# Substitutions in a minibinder against a putative addiction module antidote protein

The target was a bacterial putative addiction module antidote protein.

Target sequence: MTLETMPFDIAEHLNTPEEIREFLQEVAATGDESDFIHALSTAARAKGMTEIAKKVGVTRSSLYRSLAKSGNPRFSTIYKVTKALGVKLVVV

Starting minibinder sequence: QDYADIYVQEGDVAIEFRNKFFYLDKDDPEKGVEAIREAGFTELYELLLKVPKLPQASRDAVEKALQ

All structures and binding effects described here were computed, not measured.

## Y3I and D12Q

The first candidate combined Y3I and D12Q, and computed binding went down sharply from the starting design, which remained the template. The binder's loop residue Tyr3 had rested against target Glu4, Thr5 and Met6, while Asp12, on its second strand, had formed a salt bridge with target Arg60. The candidate could not be placed reliably on the target. Losing either the broad ring or the negative charge could have been responsible.

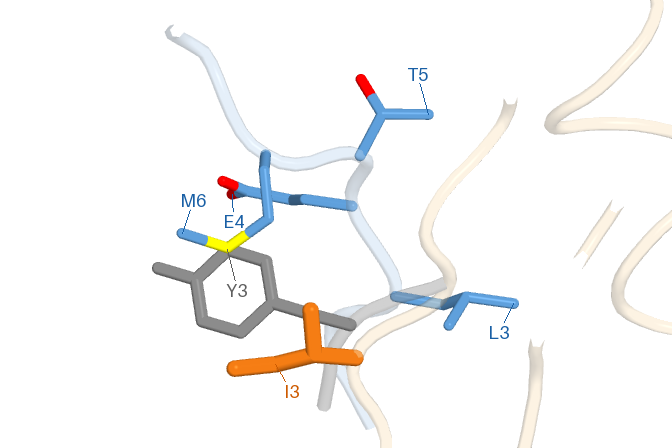
Y3I overlaid on the template's pose near target Leu3, Glu4, Thr5 and Met6, with the old side chain gray, the new one orange and target residues blue. These views use one predicted model apiece and draw its polar contacts as dashes; the text counts only contacts that most of the models share.

## E16Y

Predicted affinity was essentially unchanged by E16Y. On the binder's second strand, Glu16 had touched target Ala68 and Lys69 and hydrogen-bonded to the Lys69 backbone. Tyrosine bonded instead to the backbone of target Tyr64 and lay against Tyr64 and Ala68. One set of contacts apparently compensated for the other, and the template kept Glu16.

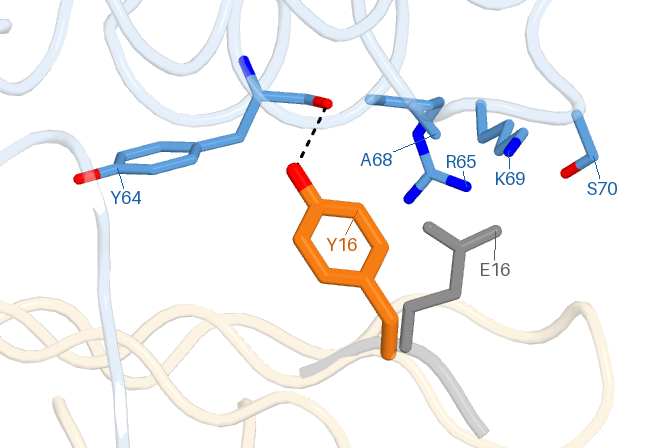
E16Y with target Tyr64, Arg65, Ala68, Lys69 and Ser70.

## Y7H and N19L

The candidate carrying Y7H and N19L was expected to be a much weaker binder and was set aside. Binder Tyr7, on the first strand, had leaned on target Asp9 and Arg45, whereas the binder's loop residue Asn19 had only grazed target Ser70. No dependable bound arrangement emerged, so the loss could not be traced to a particular contact or to either substitution.

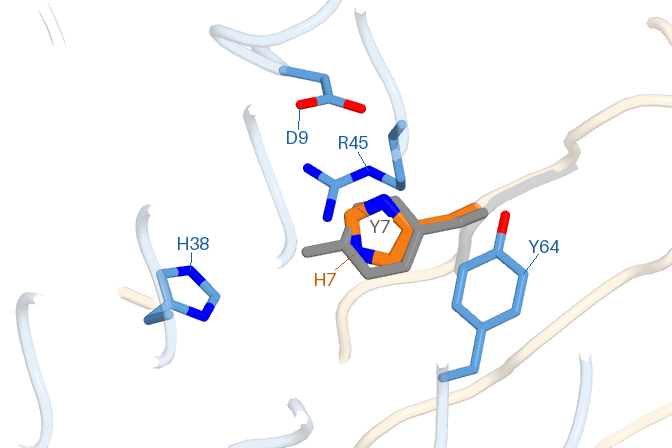
Y7H overlaid on the template's pose near target Asp9, His38, Arg45 and Tyr64.

## A4N

With A4N, predicted affinity fell, and the template was retained. Ala4, in the binder's N-terminal loop, had shared a main-chain hydrogen bond with target Glu4. Asparagine touched target Leu3 but lacked that bond, and binder Gln1 and Asp2 also lost their hydrogen bonds to target Glu4. New contacts, including binder Tyr3 against target Lys69, did not make up the difference. The larger side chain probably disturbed the pairing of the two backbones.

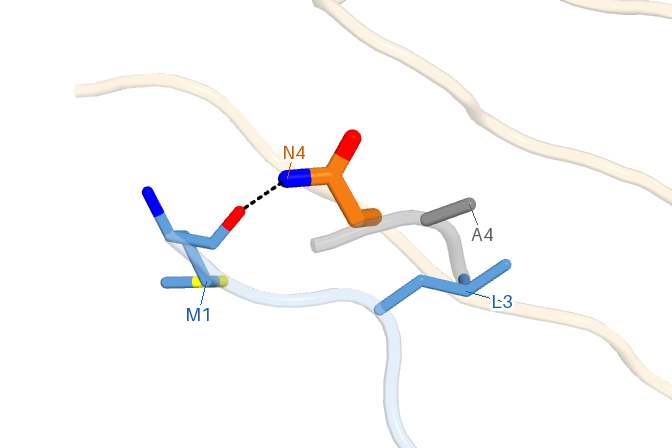
A4N near target Met1 and Leu3, with the previous binder overlaid on the new pose.

## R18N

R18N left computed binding about level and was not adopted. Neither side chain at this binder loop position touched the target consistently. Elsewhere, binder Glu10 gained a salt bridge with target Arg60 and binder Asp2 lost contact with target Leu3, among other shifts that had little net effect.

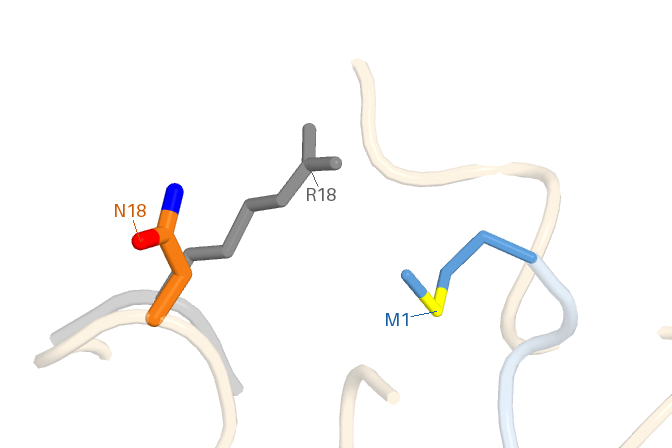
R18N with target Met1.

## Q9N

Computed binding went up with Q9N, and this candidate became the template. Like glutamine, asparagine on the binder's first strand hydrogen-bonded to the backbone of target Arg45 and Met49, but it also nestled against Arg45. Neighbouring binder Glu10 gained contact with target Gly48 and a bond to the Met49 backbone, and the main chain of binder Ala4 bonded to target Thr5. An amide shorter by one methylene may have let the strand sit closer while preserving its hydrogen bonds.

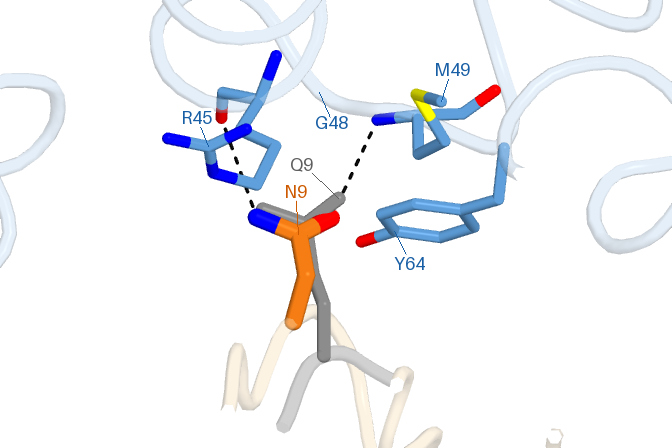
Q9N with target Arg45, Gly48, Met49 and Tyr64.

## K26R

Predicted affinity rose with K26R, which was carried forward. The binder's loop residue Lys26 had sat near the similarly charged target Arg60. Arginine kept that proximity but also packed against Arg60 and hydrogen-bonded to target Thr50, although binder Glu10 lost its packing with Thr50. The flat guanidinium group can stack with another arginine and donate hydrogen bonds, which plausibly offset the repulsion.

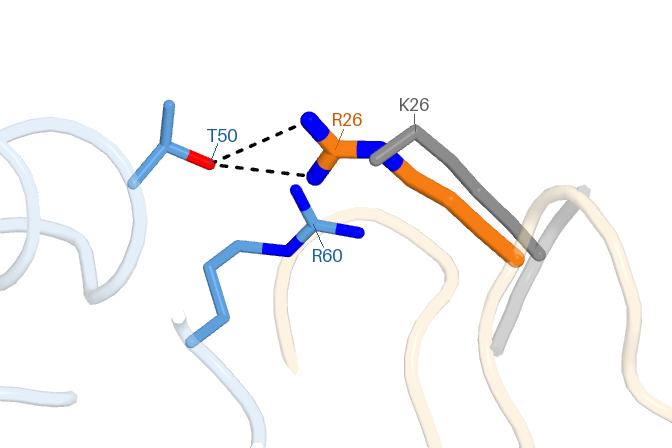
K26R with target Thr50 and Arg60.

## F21W

The F21W candidate was expected to be a weaker binder, so the template kept Phe21. From the binder's third strand, phenylalanine had contacted target Tyr64, Arg65 and Ala68. Tryptophan retained the first two but exchanged Ala68 for Ser61. Binder Asp5 gained packing with target Lys69, while binder Glu16 lost its packing with target Ala68 and Lys69 and bonded to Ser70. The bulkier indole may have fitted this face of the target helix less well.

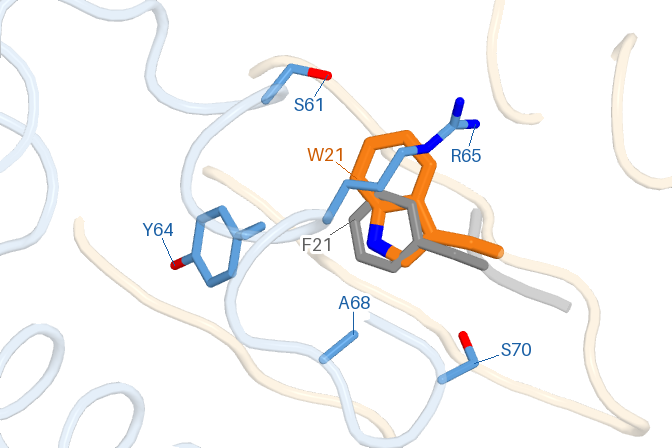
F21W with target Ser61, Tyr64, Arg65, Ala68 and Ser70.

## E16D and Y23L

When E16D and Y23L were made together, computed binding went up, and both entered the template. Binder Asp16 kept the backbone hydrogen bond and packing with target Lys69 but no longer reached Ala68. On the binder's third strand, Leu23 still covered target Ser61 and Tyr64, giving up the tyrosine's hydrogen bond and packing with Arg60.

Target Tyr64 also gained hydrogen bonds with binder Asp12 and the main chain of binder Asn9, as well as packing with Asp12. Smaller side chains may have let the strands settle around Tyr64, but neither substitution was tested alone.

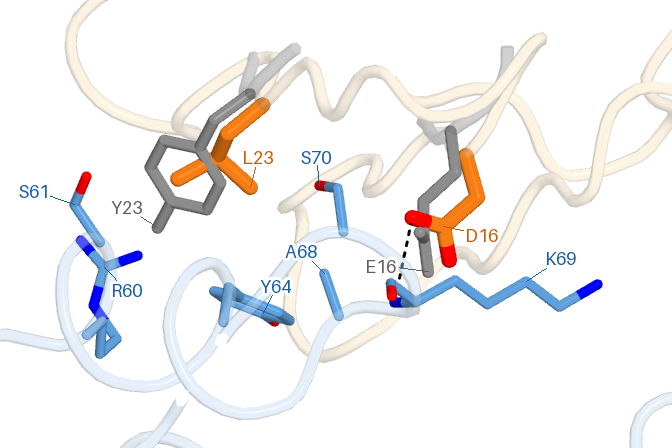
E16D and Y23L with target Arg60, Ser61, Tyr64, Ala68, Lys69 and Ser70.

## I6V

I6V made no appreciable difference to predicted affinity, and the template stayed as it was. Ile6, on the binder's first strand, had rested on target Thr5, which the shorter valine scarcely reached. That side-chain contact therefore seemed to contribute little.

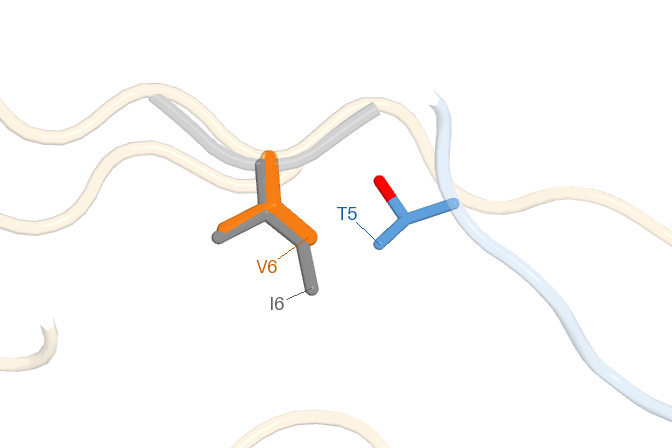
I6V with target Thr5.

## A4S

Computed binding went down with A4S, and alanine was retained. The main chain of binder Ala4 had bonded to target Glu4 and Thr5, whereas serine made no persistent contact. Binder Asp2 also lost its backbone bonds to target Thr2 and Glu4 and its contact with Leu3. Since serine, like asparagine, disrupted this pairing, even a small polar addition appeared to be poorly tolerated.

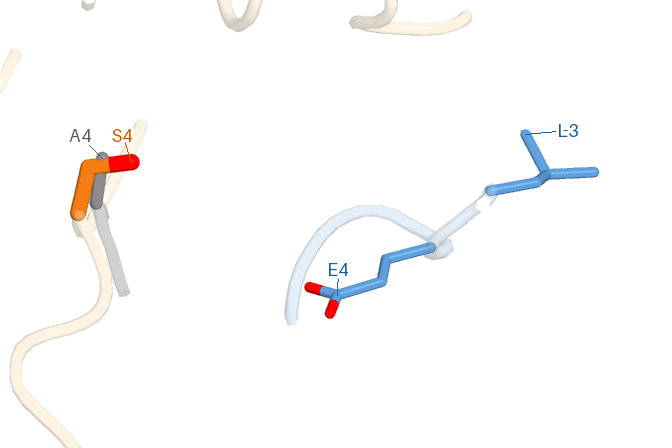
A4S with target Leu3 and Glu4.

## Y7K

The Y7K candidate was expected to bind about as well as the template and did not replace it. Lysine lay against target Asp9 and Arg45 as tyrosine had, suggesting that a long aliphatic chain could stand in for the ring. Loss of tyrosine as such was thus unlikely to explain the earlier result with Y7H and N19L.

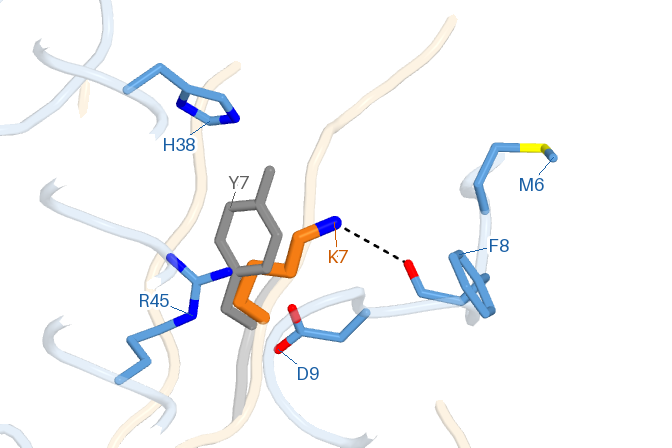
Y7K with target Met6, Phe8, Asp9, His38 and Arg45.

## L23E

Predicted affinity fell steeply with L23E, which was discarded. Binder Leu23 had lain over target Ser61 and Tyr64, but with glutamate the binder's position on the target was uncertain. Both tyrosine and leucine had offered nonpolar surface here. Partly burying a carboxylate was probably costly, even with target Arg60 nearby.

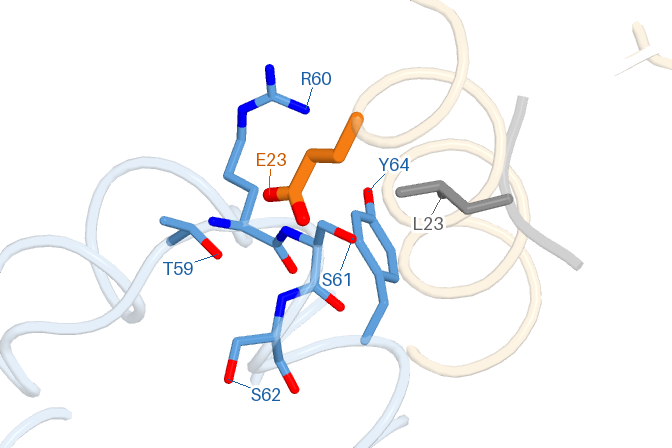
L23E overlaid on the template's pose near target Thr59, Arg60, Ser61, Ser62 and Tyr64.

## D27E

After D27E, computed binding held steady, and the template was unchanged. The binder's loop residue Asp27 had formed a salt bridge with target Arg60, which glutamate only brushed. Binder Asp16 lost its bond to the target Lys69 backbone, while binder Tyr3 gained contact with target Thr5. This particular salt bridge appeared dispensable, perhaps because binder Asp12 and Asp25 also paired with Arg60 in the template.

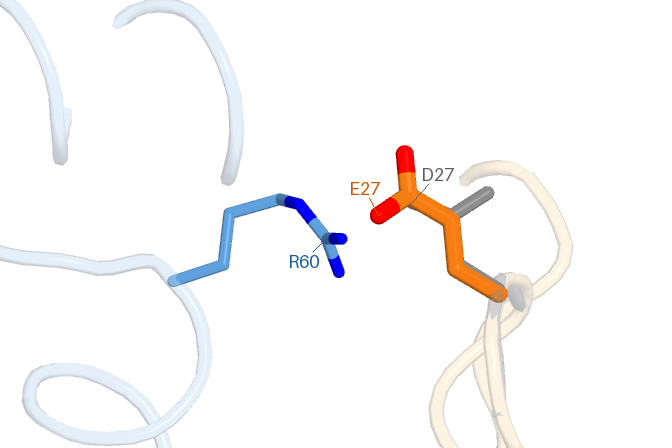
D27E with target Arg60.

## N9Q and L44F

Combining N9Q with L44F gave a candidate expected to be a far weaker binder, and neither substitution was kept. Binder Gln9 touched target Arg45 and Met49 and bonded to the Arg45 backbone, but lacked asparagine's hydrogen bonds to target Met49 and Tyr64. On the binder's second helix, Phe44 pressed against target Leu3, which leucine had hardly reached. Binder Asp2 lost contact with that same Leu3, and binder Ala4 lost its bond to target Thr5.

Reversing Q9N probably accounted for part of the decline. Crowding by Phe44 may have added to it, although this was not isolated.

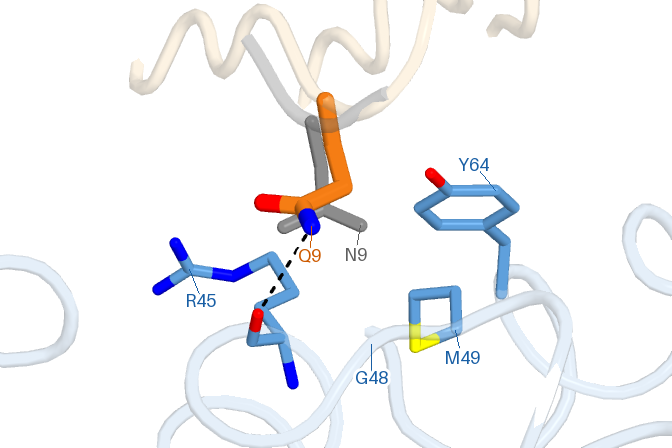
N9Q with target Arg45, Gly48, Met49 and Tyr64.

## K53T

Predicted affinity remained about the same with K53T, which was not carried forward. The binder's loop residue Lys53 had formed a salt bridge with target Glu12, while threonine had no lasting contact. Binder Tyr3 gained contact with target Thr5. Ion pairs exposed to water often add little net stability, which may have applied here.

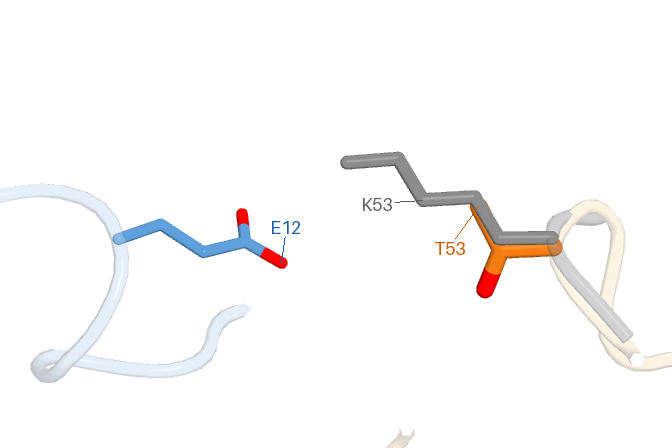
K53T with target Glu12.

## F17Y

F17Y had no clear effect on computed binding, and the template kept phenylalanine. Both rings, on the binder's second strand, sat against target Leu3. The added hydroxyl seemed to be accommodated without finding a partner on the target.

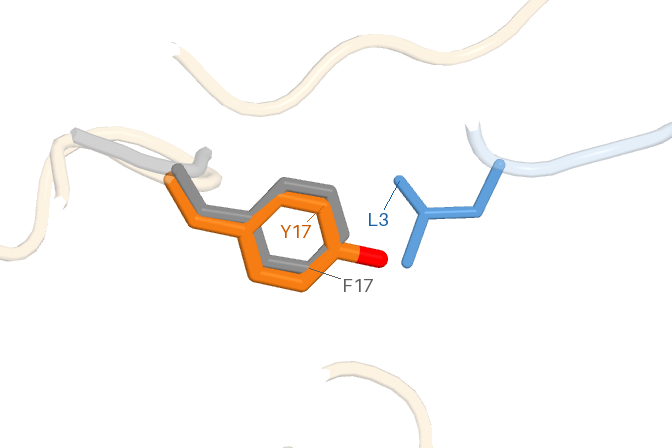
F17Y with target Leu3.

## D2E and D16E

With D2E and D16E together, predicted affinity roughly matched that of the template, which was retained. Binder Glu2 lost aspartate's contact with target Met1 but kept the contact with Leu3 and the main-chain bonds to Thr2 and Glu4. Binder Glu16 preserved the interactions with target Lys69 and again reached Ala68. This tolerance hinted that Y23L mattered more than E16D in their joint gain, though the accompanying D2E left that uncertain.

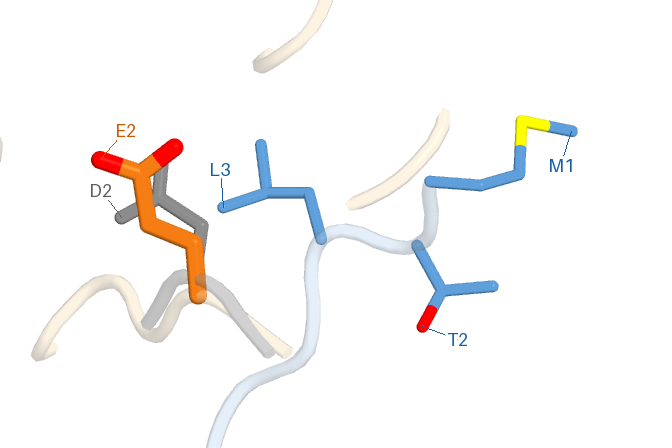
D2E with target Met1, Thr2 and Leu3.

## The design with Q9N, E16D, Y23L and K26R

The highest-ranked design carried Q9N, E16D, Y23L and K26R. It was expected to be a much stronger binder than the starting sequence, and its interface was modelled with confidence.

Final sequence: QDYADIYVNEGDVAIDFRNKFFLLDRDDPEKGVEAIREAGFTELYELLLKVPKLPQASRDAVEKALQ

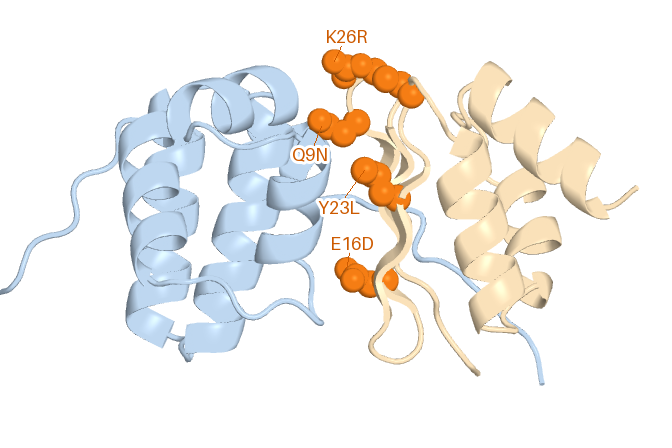
The whole final complex, with the target pale blue, the binder pale orange and side chains that differ from the start as orange spheres.

## What the predictions favored

The predictions favored a binder whose N-terminal loop paired its backbone with target Thr2 and Glu4. Alanine was preferred at binder position 4, while either aspartate or glutamate supported the pairing at position 2. A short amide at binder position 9 suited the backbone of target Arg45 and Met49, and arginine at binder position 26 suited target Thr50 and Arg60.

Around target Tyr64, the favored binder surface was nonpolar and moderate in size, formed by Ala14, Phe21 and Leu23. At its edges, binder Asp12 engaged target Arg60 and Tyr64, and binder Asp5 and Asp16 engaged target Lys69, although their separate contributions were not established. The binder tolerated Val6, Lys7, Tyr16, Tyr17, Asn18, Glu27 and Thr53 individually, without predicted gain.

The predictions argued against serine or asparagine at binder position 4, tryptophan at 21 and especially glutamate at 23. They also strongly disfavored Y3I with D12Q, Y7H with N19L, and N9Q with L44F, with each substitution's share of the loss unresolved.